User: The target is a DUF1508 domain-containing protein from Micromonosporaceae.

Target sequence: MTRVLPSPTELQWAFDEANKEAVGVAPGWFRAWPTAGEKWSVVNVRGATQIIVNHSREDDRHPNSWTVRALFGSHAVELRVGPYDTKEEATLVAQAVLSVAYAEIPR

Starting minibinder: SIYSKEERRELILYARILARRLGFPVEDSSDEDAQEEYYRPFIEVILAKAEETGSSPGQAFFALARPFLQ

Modelled complex:
Amino acid sequence: MTRVLPSPTELQWAFDEANKEAVGVAPGWFRAWPTAGEKWSVVNVRGATQIIVNHSREDDRHPNSWTVRALFGSHAVELRVGPYDTKEEATLVAQAVLSVAYAEIPR
Amino acid sequence: SIYSKEERRELILYARILARRLGFPVEDSSDEDAQEEYYRPFIEVILAKAEETGSSPGQAFFALARPFLQ
């Protein structure tokens, strides 16, 4: 099927519209899927000990897909940045999250 | 083209992520030439953002995707 591709100008308008709806969250803060008993969480990835890519199982929230998790010691949270069909996509996003986690670490 | 085979694949993947989040159909072909052709407008936006901000394509991707990631 031949698809109509948006022009660069149309894409810029789409991004501008998305940015008008963006909720301001302080640098380093990401939404995470709730763990048991929580309604929602926001975590600061600058406090994370690891950022990892995880392959979900069939009975998970996003089955048979790739997700990004932030670890705080032994505690893991799934960031609401995925899921992705491929490990490569999730890895690129995890690298973007890492760039936020390490780019502005205070001394 | 003006980027390596690895950079081409990364740009295609960035573009696919953006396309999905903006509600455009994604291209599932295993043919990277077909994928690059489909995603070219997205790739151009990513590279223009990187040039505008003096940043890497990955940093540009994050800036463009931020409304969907945070």

All structures and binding effects here are computed by a model rather than measured.

What does L64E do in the binder's third helix?

Advisor: It is predicted to impair binding. L64 rests against the target's F15, and with glutamate the model finds no reliable placement for the binder. A charge is probably a poor partner for that aromatic ring.

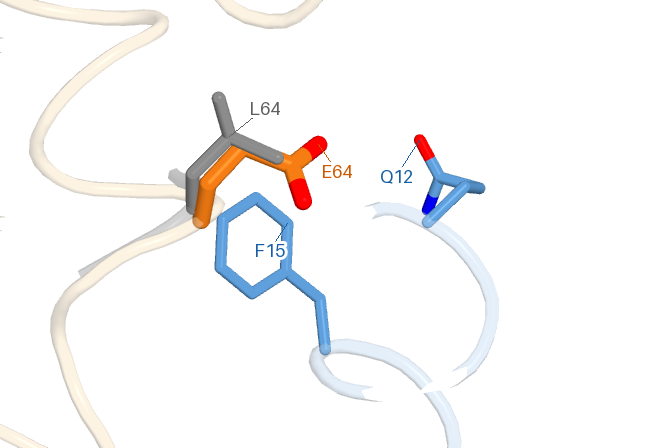
L64E near the target's Q12 and F15, with the old side chain gray, the new one orange and target residues blue. Each close-up shows one of several predicted models, with close polar atoms joined by dashes; the discussion ignores those that don't recur across predictions.

User: How about Y14R in the first helix with P41E in the second?

Advisor: Predicted binding is about the same. Arginine keeps tyrosine's contact with the target's L92, plausibly through its long carbon stem, while position 41 trades the target's P6 for P8. The starting design remains the baseline.

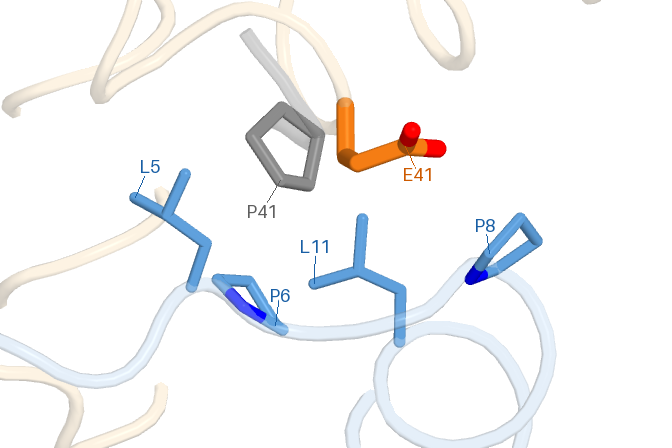
P41E with the target's L5, P6, P8 and L11.

User: And E44D with V45Y, both in the second helix?

Advisor: This design is less likely to bind, by the model. Originally E44 grazes the target's P8, and V45 nestles against its L11 and F15. The new pose is uncertain. Tyrosine may be too bulky there, though the shorter acid could contribute.

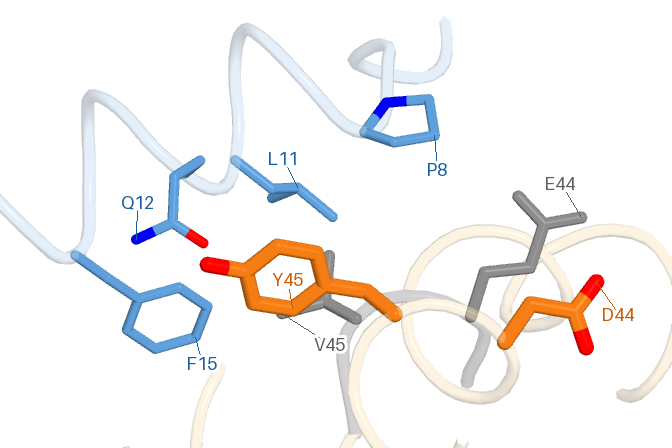
V45Y and E44D, overlaid on the baseline pose, near the target's P8, L11, Q12 and F15.

User: What happens with R16Q in the first helix and Y38K in the second?

Advisor: The pair is predicted to impair binding. Glutamine lacks the charge for R16's salt bridge to the target's E89. Lysine replaces a ring lying against the target's R3 and L5, and might repel that arginine. Either could explain why no dependable pose emerges.

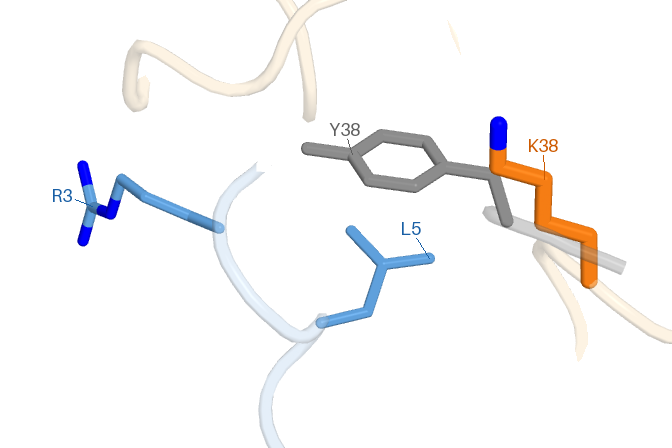
Y38K beside the target's R3 and L5.

User: What about L13E in the first helix and F62Y in the third?

Advisor: By the model, binding becomes far less likely. L13 lies against the target's E88 and L92, so glutamate could bring like charges together. F62 meets the target's F30 and V100, where a hydroxyl may be costly to bury. Without a trustworthy pose, both explanations are tentative.

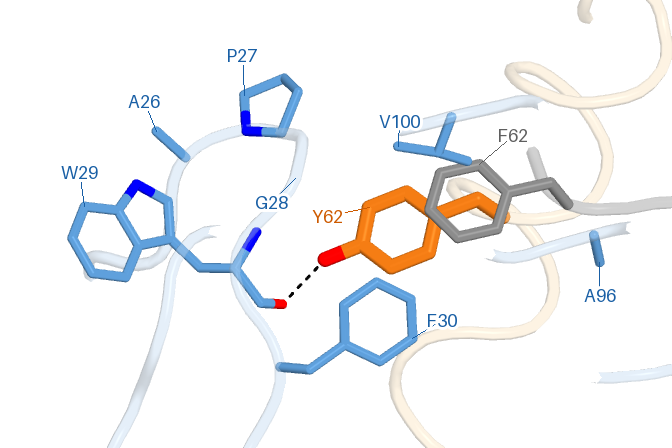
F62Y with target residues including W29, F30, A96 and V100.

User: Suppose Y14R is paired with the loop change E27K?

Advisor: Predicted binding hardly moves, and the baseline stays. R14 again reaches the target's L92. E27 only brushes the target's R3 in this pose, so little seems lost when lysine finds no lasting partner. Elsewhere, the binder's F68 gains the target's F15, while F24 loses the target's L11.

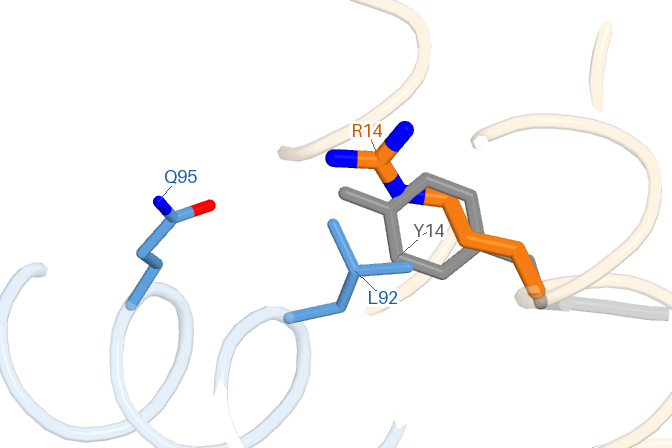
Y14R beside the target's L92 and Q95.

User: How do E37I in the second helix and P67S in the tail fare?

Advisor: They are predicted to impair binding, and the binder's placement becomes unclear. E37 scarcely reaches the target's L5, whereas P67 sits against its A18, N19 and A22. Serine may suit that patch poorly, but its effect cannot be separated from isoleucine's.

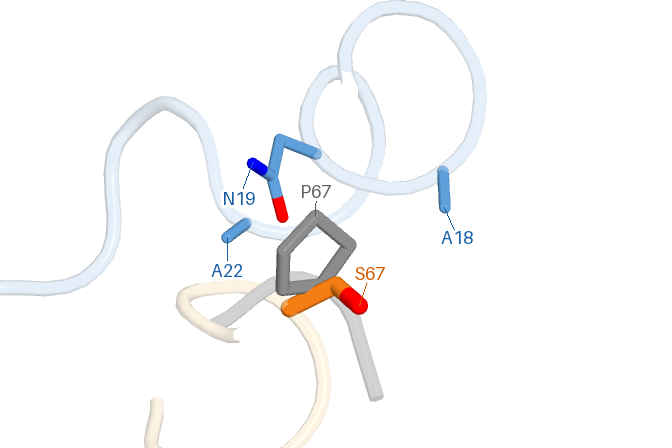
P67S near the target's A18, N19 and A22.

User: And L22K in the first helix with Q70E at the tail's tip?

Advisor: The model makes this design less likely to bind and cannot place it reliably. Lysine puts a charge where leucine covers the target's nonpolar A14 and F15. Q70 touches the target's F30 and hydrogen-bonds with its W29 backbone and R31; glutamate lacks glutamine's side-chain hydrogen donor. Either change could matter.

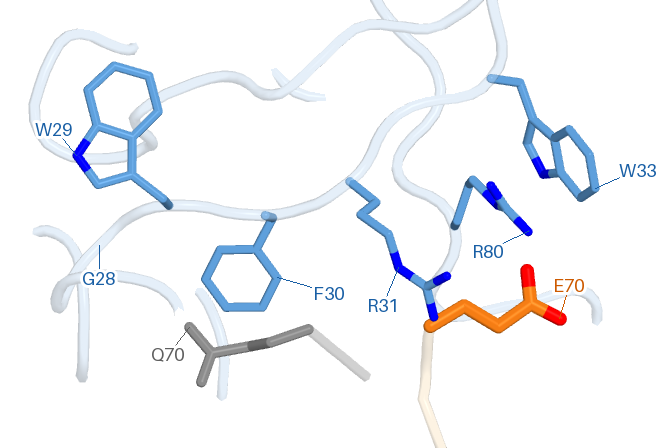
Q70E, overlaid on the baseline pose, near target residues including W29, F30 and R31.

User: What comes of E10W in the first helix and F42K in the second?

Advisor: They are predicted to impair binding severely, leaving no credible pose. F42 covers the target's P6 and L11, a greasy surface probably ill-suited to lysine. Tryptophan also adds bulk where E10 meets the target's L92.

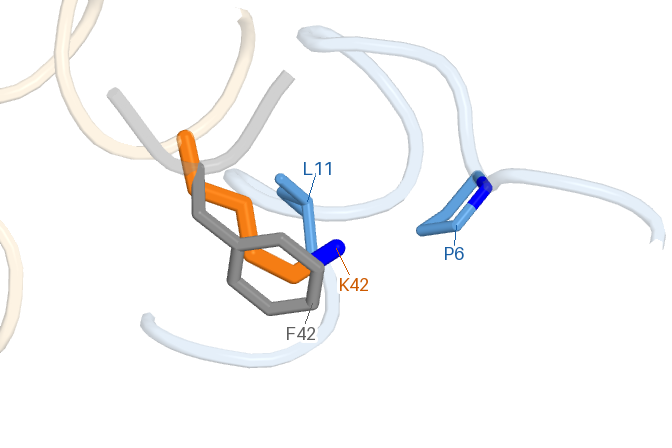
F42K, overlaid on the baseline pose, beside the target's P6 and L11.

User: What about F24Y in the loop after the first helix, with P67G in the tail?

Advisor: This design is more likely to bind, by the model, and becomes the baseline. Where phenylalanine touches the target's P6 and L11, tyrosine lies along R3, L5 and P6. Glycine gives up proline's side-chain contacts but forms a backbone hydrogen bond to the target's N19, perhaps helped by its flexibility. Neither change can be credited alone.

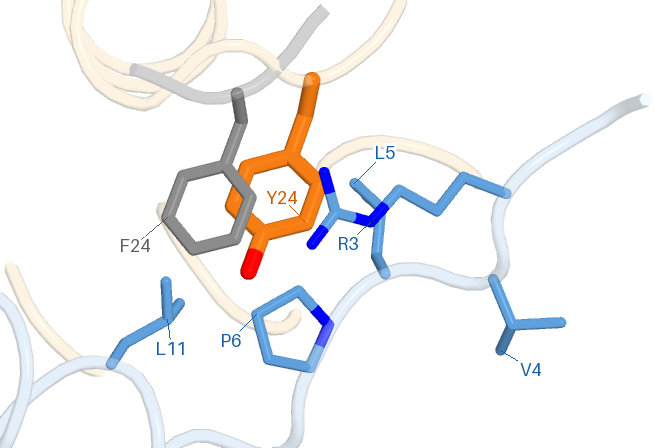
F24Y with the target's R3, V4, L5, P6 and L11.

User: And A65G, also in the tail?

Advisor: It is predicted to improve binding greatly and joins the baseline. The local contacts do not explain this, since both residues merely skim the target's N19. Further along, the binder's Q70 regains a hydrogen bond to the target's W29 backbone, and L69 loses the target's V81. Glycine may let the tail settle more comfortably.

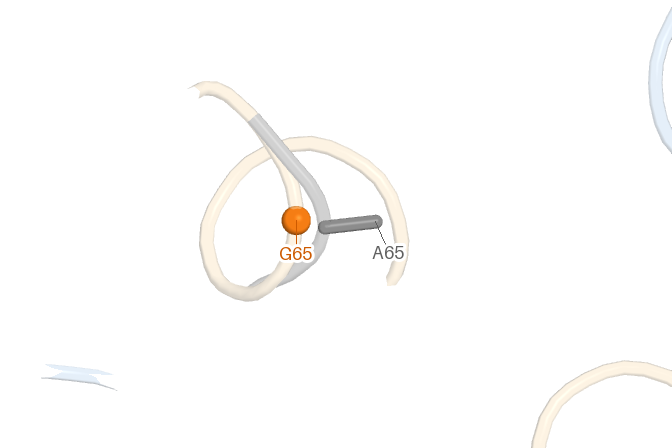
A65G, with no target residue close enough to be drawn.

User: What do E27Y in the loop and L64M in the third helix do?

Advisor: They make binding far less likely, by the model. In the current baseline E27 has a salt bridge to the target's R3, which tyrosine loses. Methionine still touches the target's F15, but the pose shifts and the backbone bonds from binder positions 64 and 67 to the target's N19 disappear.

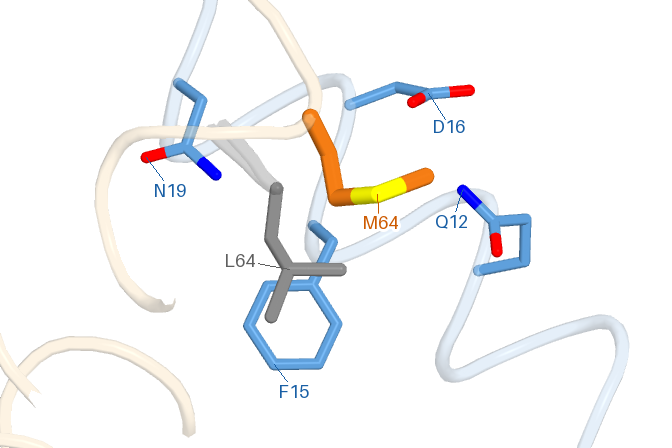
L64M near the target's Q12, F15, D16 and N19.

User: How about Y24E in the loop with L69M in the tail?

Advisor: The pair is predicted to impair binding sharply. Glutamate keeps the target's L5 and P6 but loses L11, which tyrosine reaches in this baseline; a ring probably covers that nonpolar patch better. Methionine touches the target's R80 more fully than leucine, yet neighboring Q70 loses the target's W29 and F30.

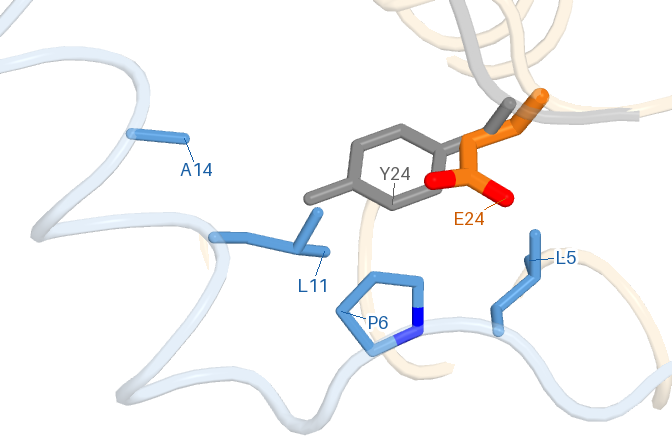
Y24E beside the target's L5, P6, L11 and A14.

User: And L22E in the first helix with E44H in the second?

Advisor: By the model, this design is much less likely to bind. Both positions keep their target partners, F15 and P8 respectively, but the binder's L64 and G67 lose their bonds to the target's N19, and F68 leaves the target's F15. As with L22K, a charge beside that ring is a plausible but unisolated cause.

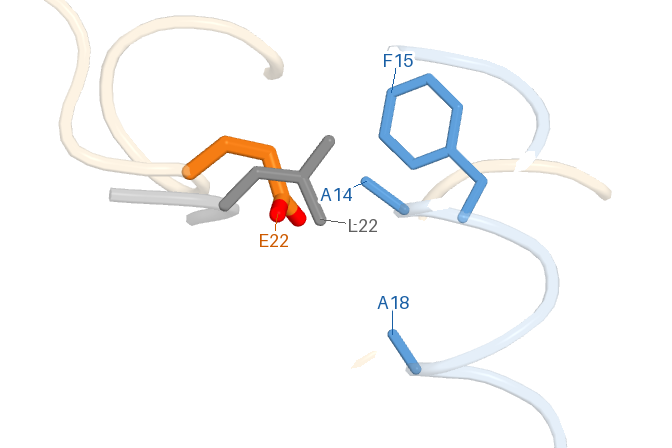
L22E near the target's A14, F15 and A18.

User: What happens with Y39P in the second helix and L64W in the third?

Advisor: Predicted binding is heavily impaired, and no convincing pose remains. Y39 only grazes the target's L5, but proline could disrupt the binder's helix. Tryptophan may also overfill the space where L64 meets the target's F15 and N19.

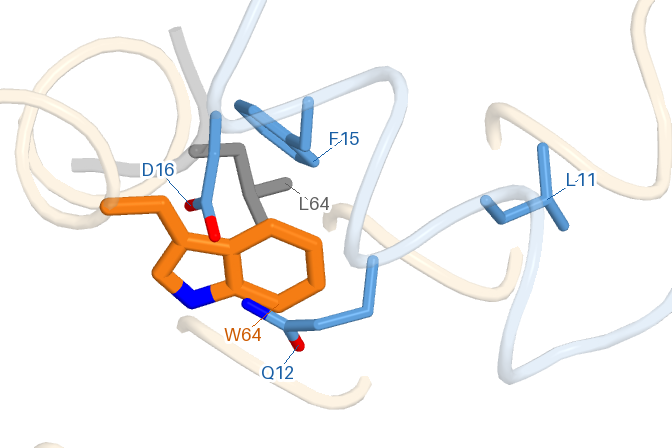
L64W with the target's L11, Q12, F15 and D16.

User: What about L22M alone?

Advisor: It leaves predicted binding essentially unchanged, so the baseline keeps leucine. Methionine holds the target's F15 and also reaches its L11. Set beside the lysine and glutamate designs, this suggests that staying nonpolar matters more here than exact shape.

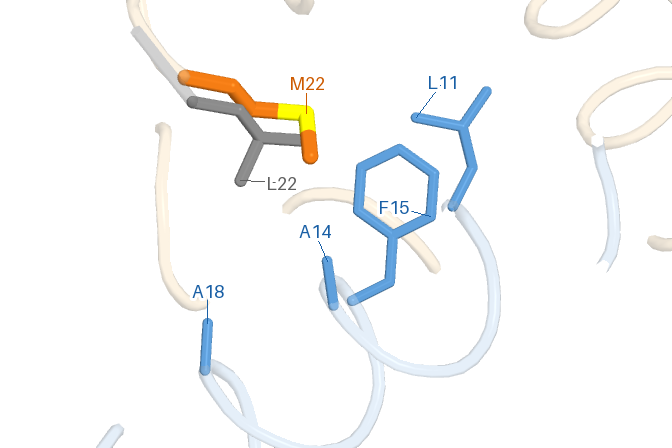
L22M among the target's L11, A14, F15 and A18.

User: And E27Y with Y38I in the second helix?

Advisor: This combination is far less likely to bind, by the model. Both changes give up the target's R3: position 27 loses its salt bridge, and isoleucine retains only a faint contact with the target's L5. E27K's earlier tolerance suggests that the acid matters, if at all, only once the bridge has formed.

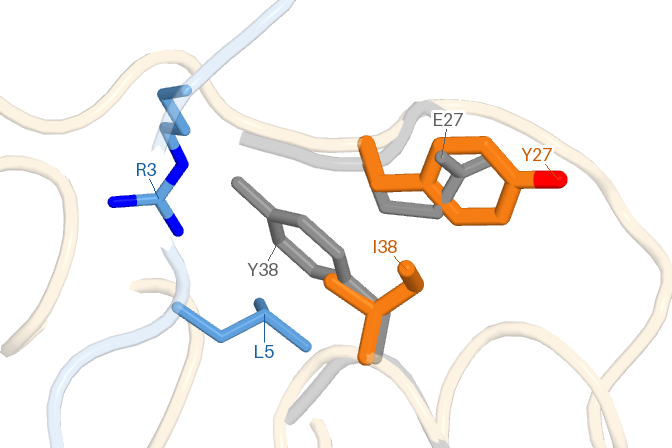
Y38I and E27Y near the target's R3 and L5.

User: How do L13Y in the first helix and L69F in the tail fare?

Advisor: They are predicted to impair binding. Tyrosine keeps leucine's target partners, E88 and L92, adds E89 and hydrogen-bonds to E88. Phenylalanine sits more firmly on the target's V81. However, the binder's R20 loses its salt bridge to the target's D85, and Q59 its hydrogen bond to the target's S99. The larger rings may gain locally at their neighbors' expense.

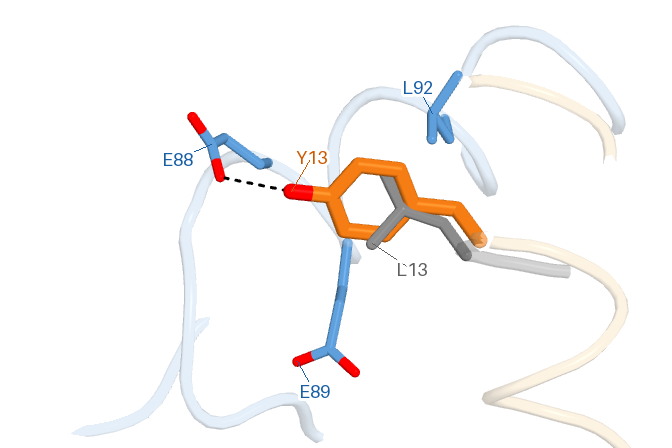
L13Y beside the target's E88, E89 and L92.

User: What about Y14F and L18M, both in the first helix?

Advisor: Together they are predicted to improve binding, and both enter the baseline. Phenylalanine keeps the target's L92 and A96, and methionine keeps its F15. Elsewhere, the binder's V26 gains a backbone hydrogen bond to the target's R3. The nonpolar fit may be subtly better, but unchanged partners explain little, and neither change is isolated.

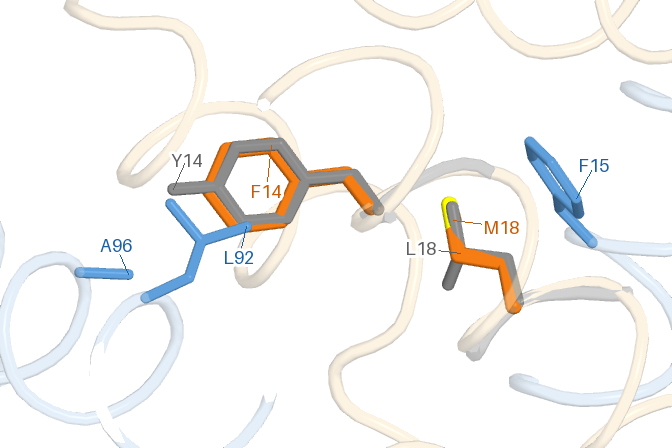
Y14F and L18M with the target's F15, L92 and A96.

User: Which design is best overall?

Advisor: That one, carrying Y14F, L18M, F24Y, A65G and P67G. By the model, it is far more likely to bind than the start, and its pose is confidently predicted.

Final sequence: SIYSKEERRELILFARIMARRLGYPVEDSSDEDAQEEYYRPFIEVILAKAEETGSSPGQAFFALGRGFLQ

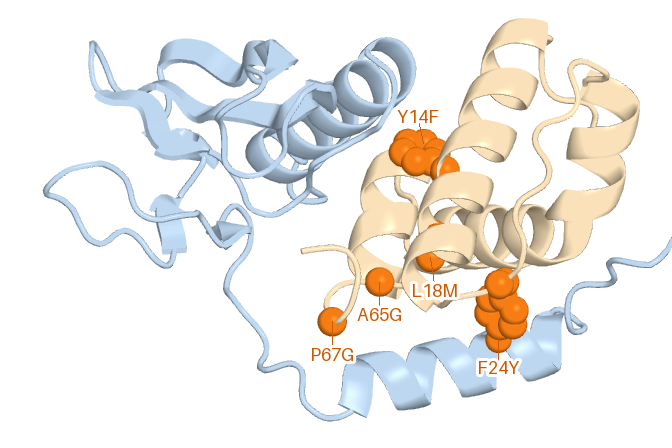
The final complex, with the target pale blue, the binder pale orange and side chains that differ from the start as orange spheres.

User: What does this target want from a binder?

Advisor: The predictions favor nonpolar cover for the target's F15, from binder positions 18, 22, 42, 45, 64 and 68. They favor rings at 24, 38 and 42 along the target's R3-to-L11 stretch, leucine at 13 and phenylalanine at 14 against its L92, and phenylalanine at 62 against its F30 and V100.

Around these, the preferred design pairs binder arginines 9, 16 and 20 with the target's E88 and E89, and binder E27 with the target's R3. Glycines at 65 and 67 accompany backbone bonds to the target's N19, and the binder's Q70 bonds to the target's R31 backbone.

The predictions argue against charges at binder positions 13, 22, 24, 42 and 64, larger rings at 13, 45 and 64, and losing the ring at 38. Most of those warnings come from paired changes, so they are tentative. The clearest evidence from single changes favors glycine at 65 and disfavors glutamate at 64.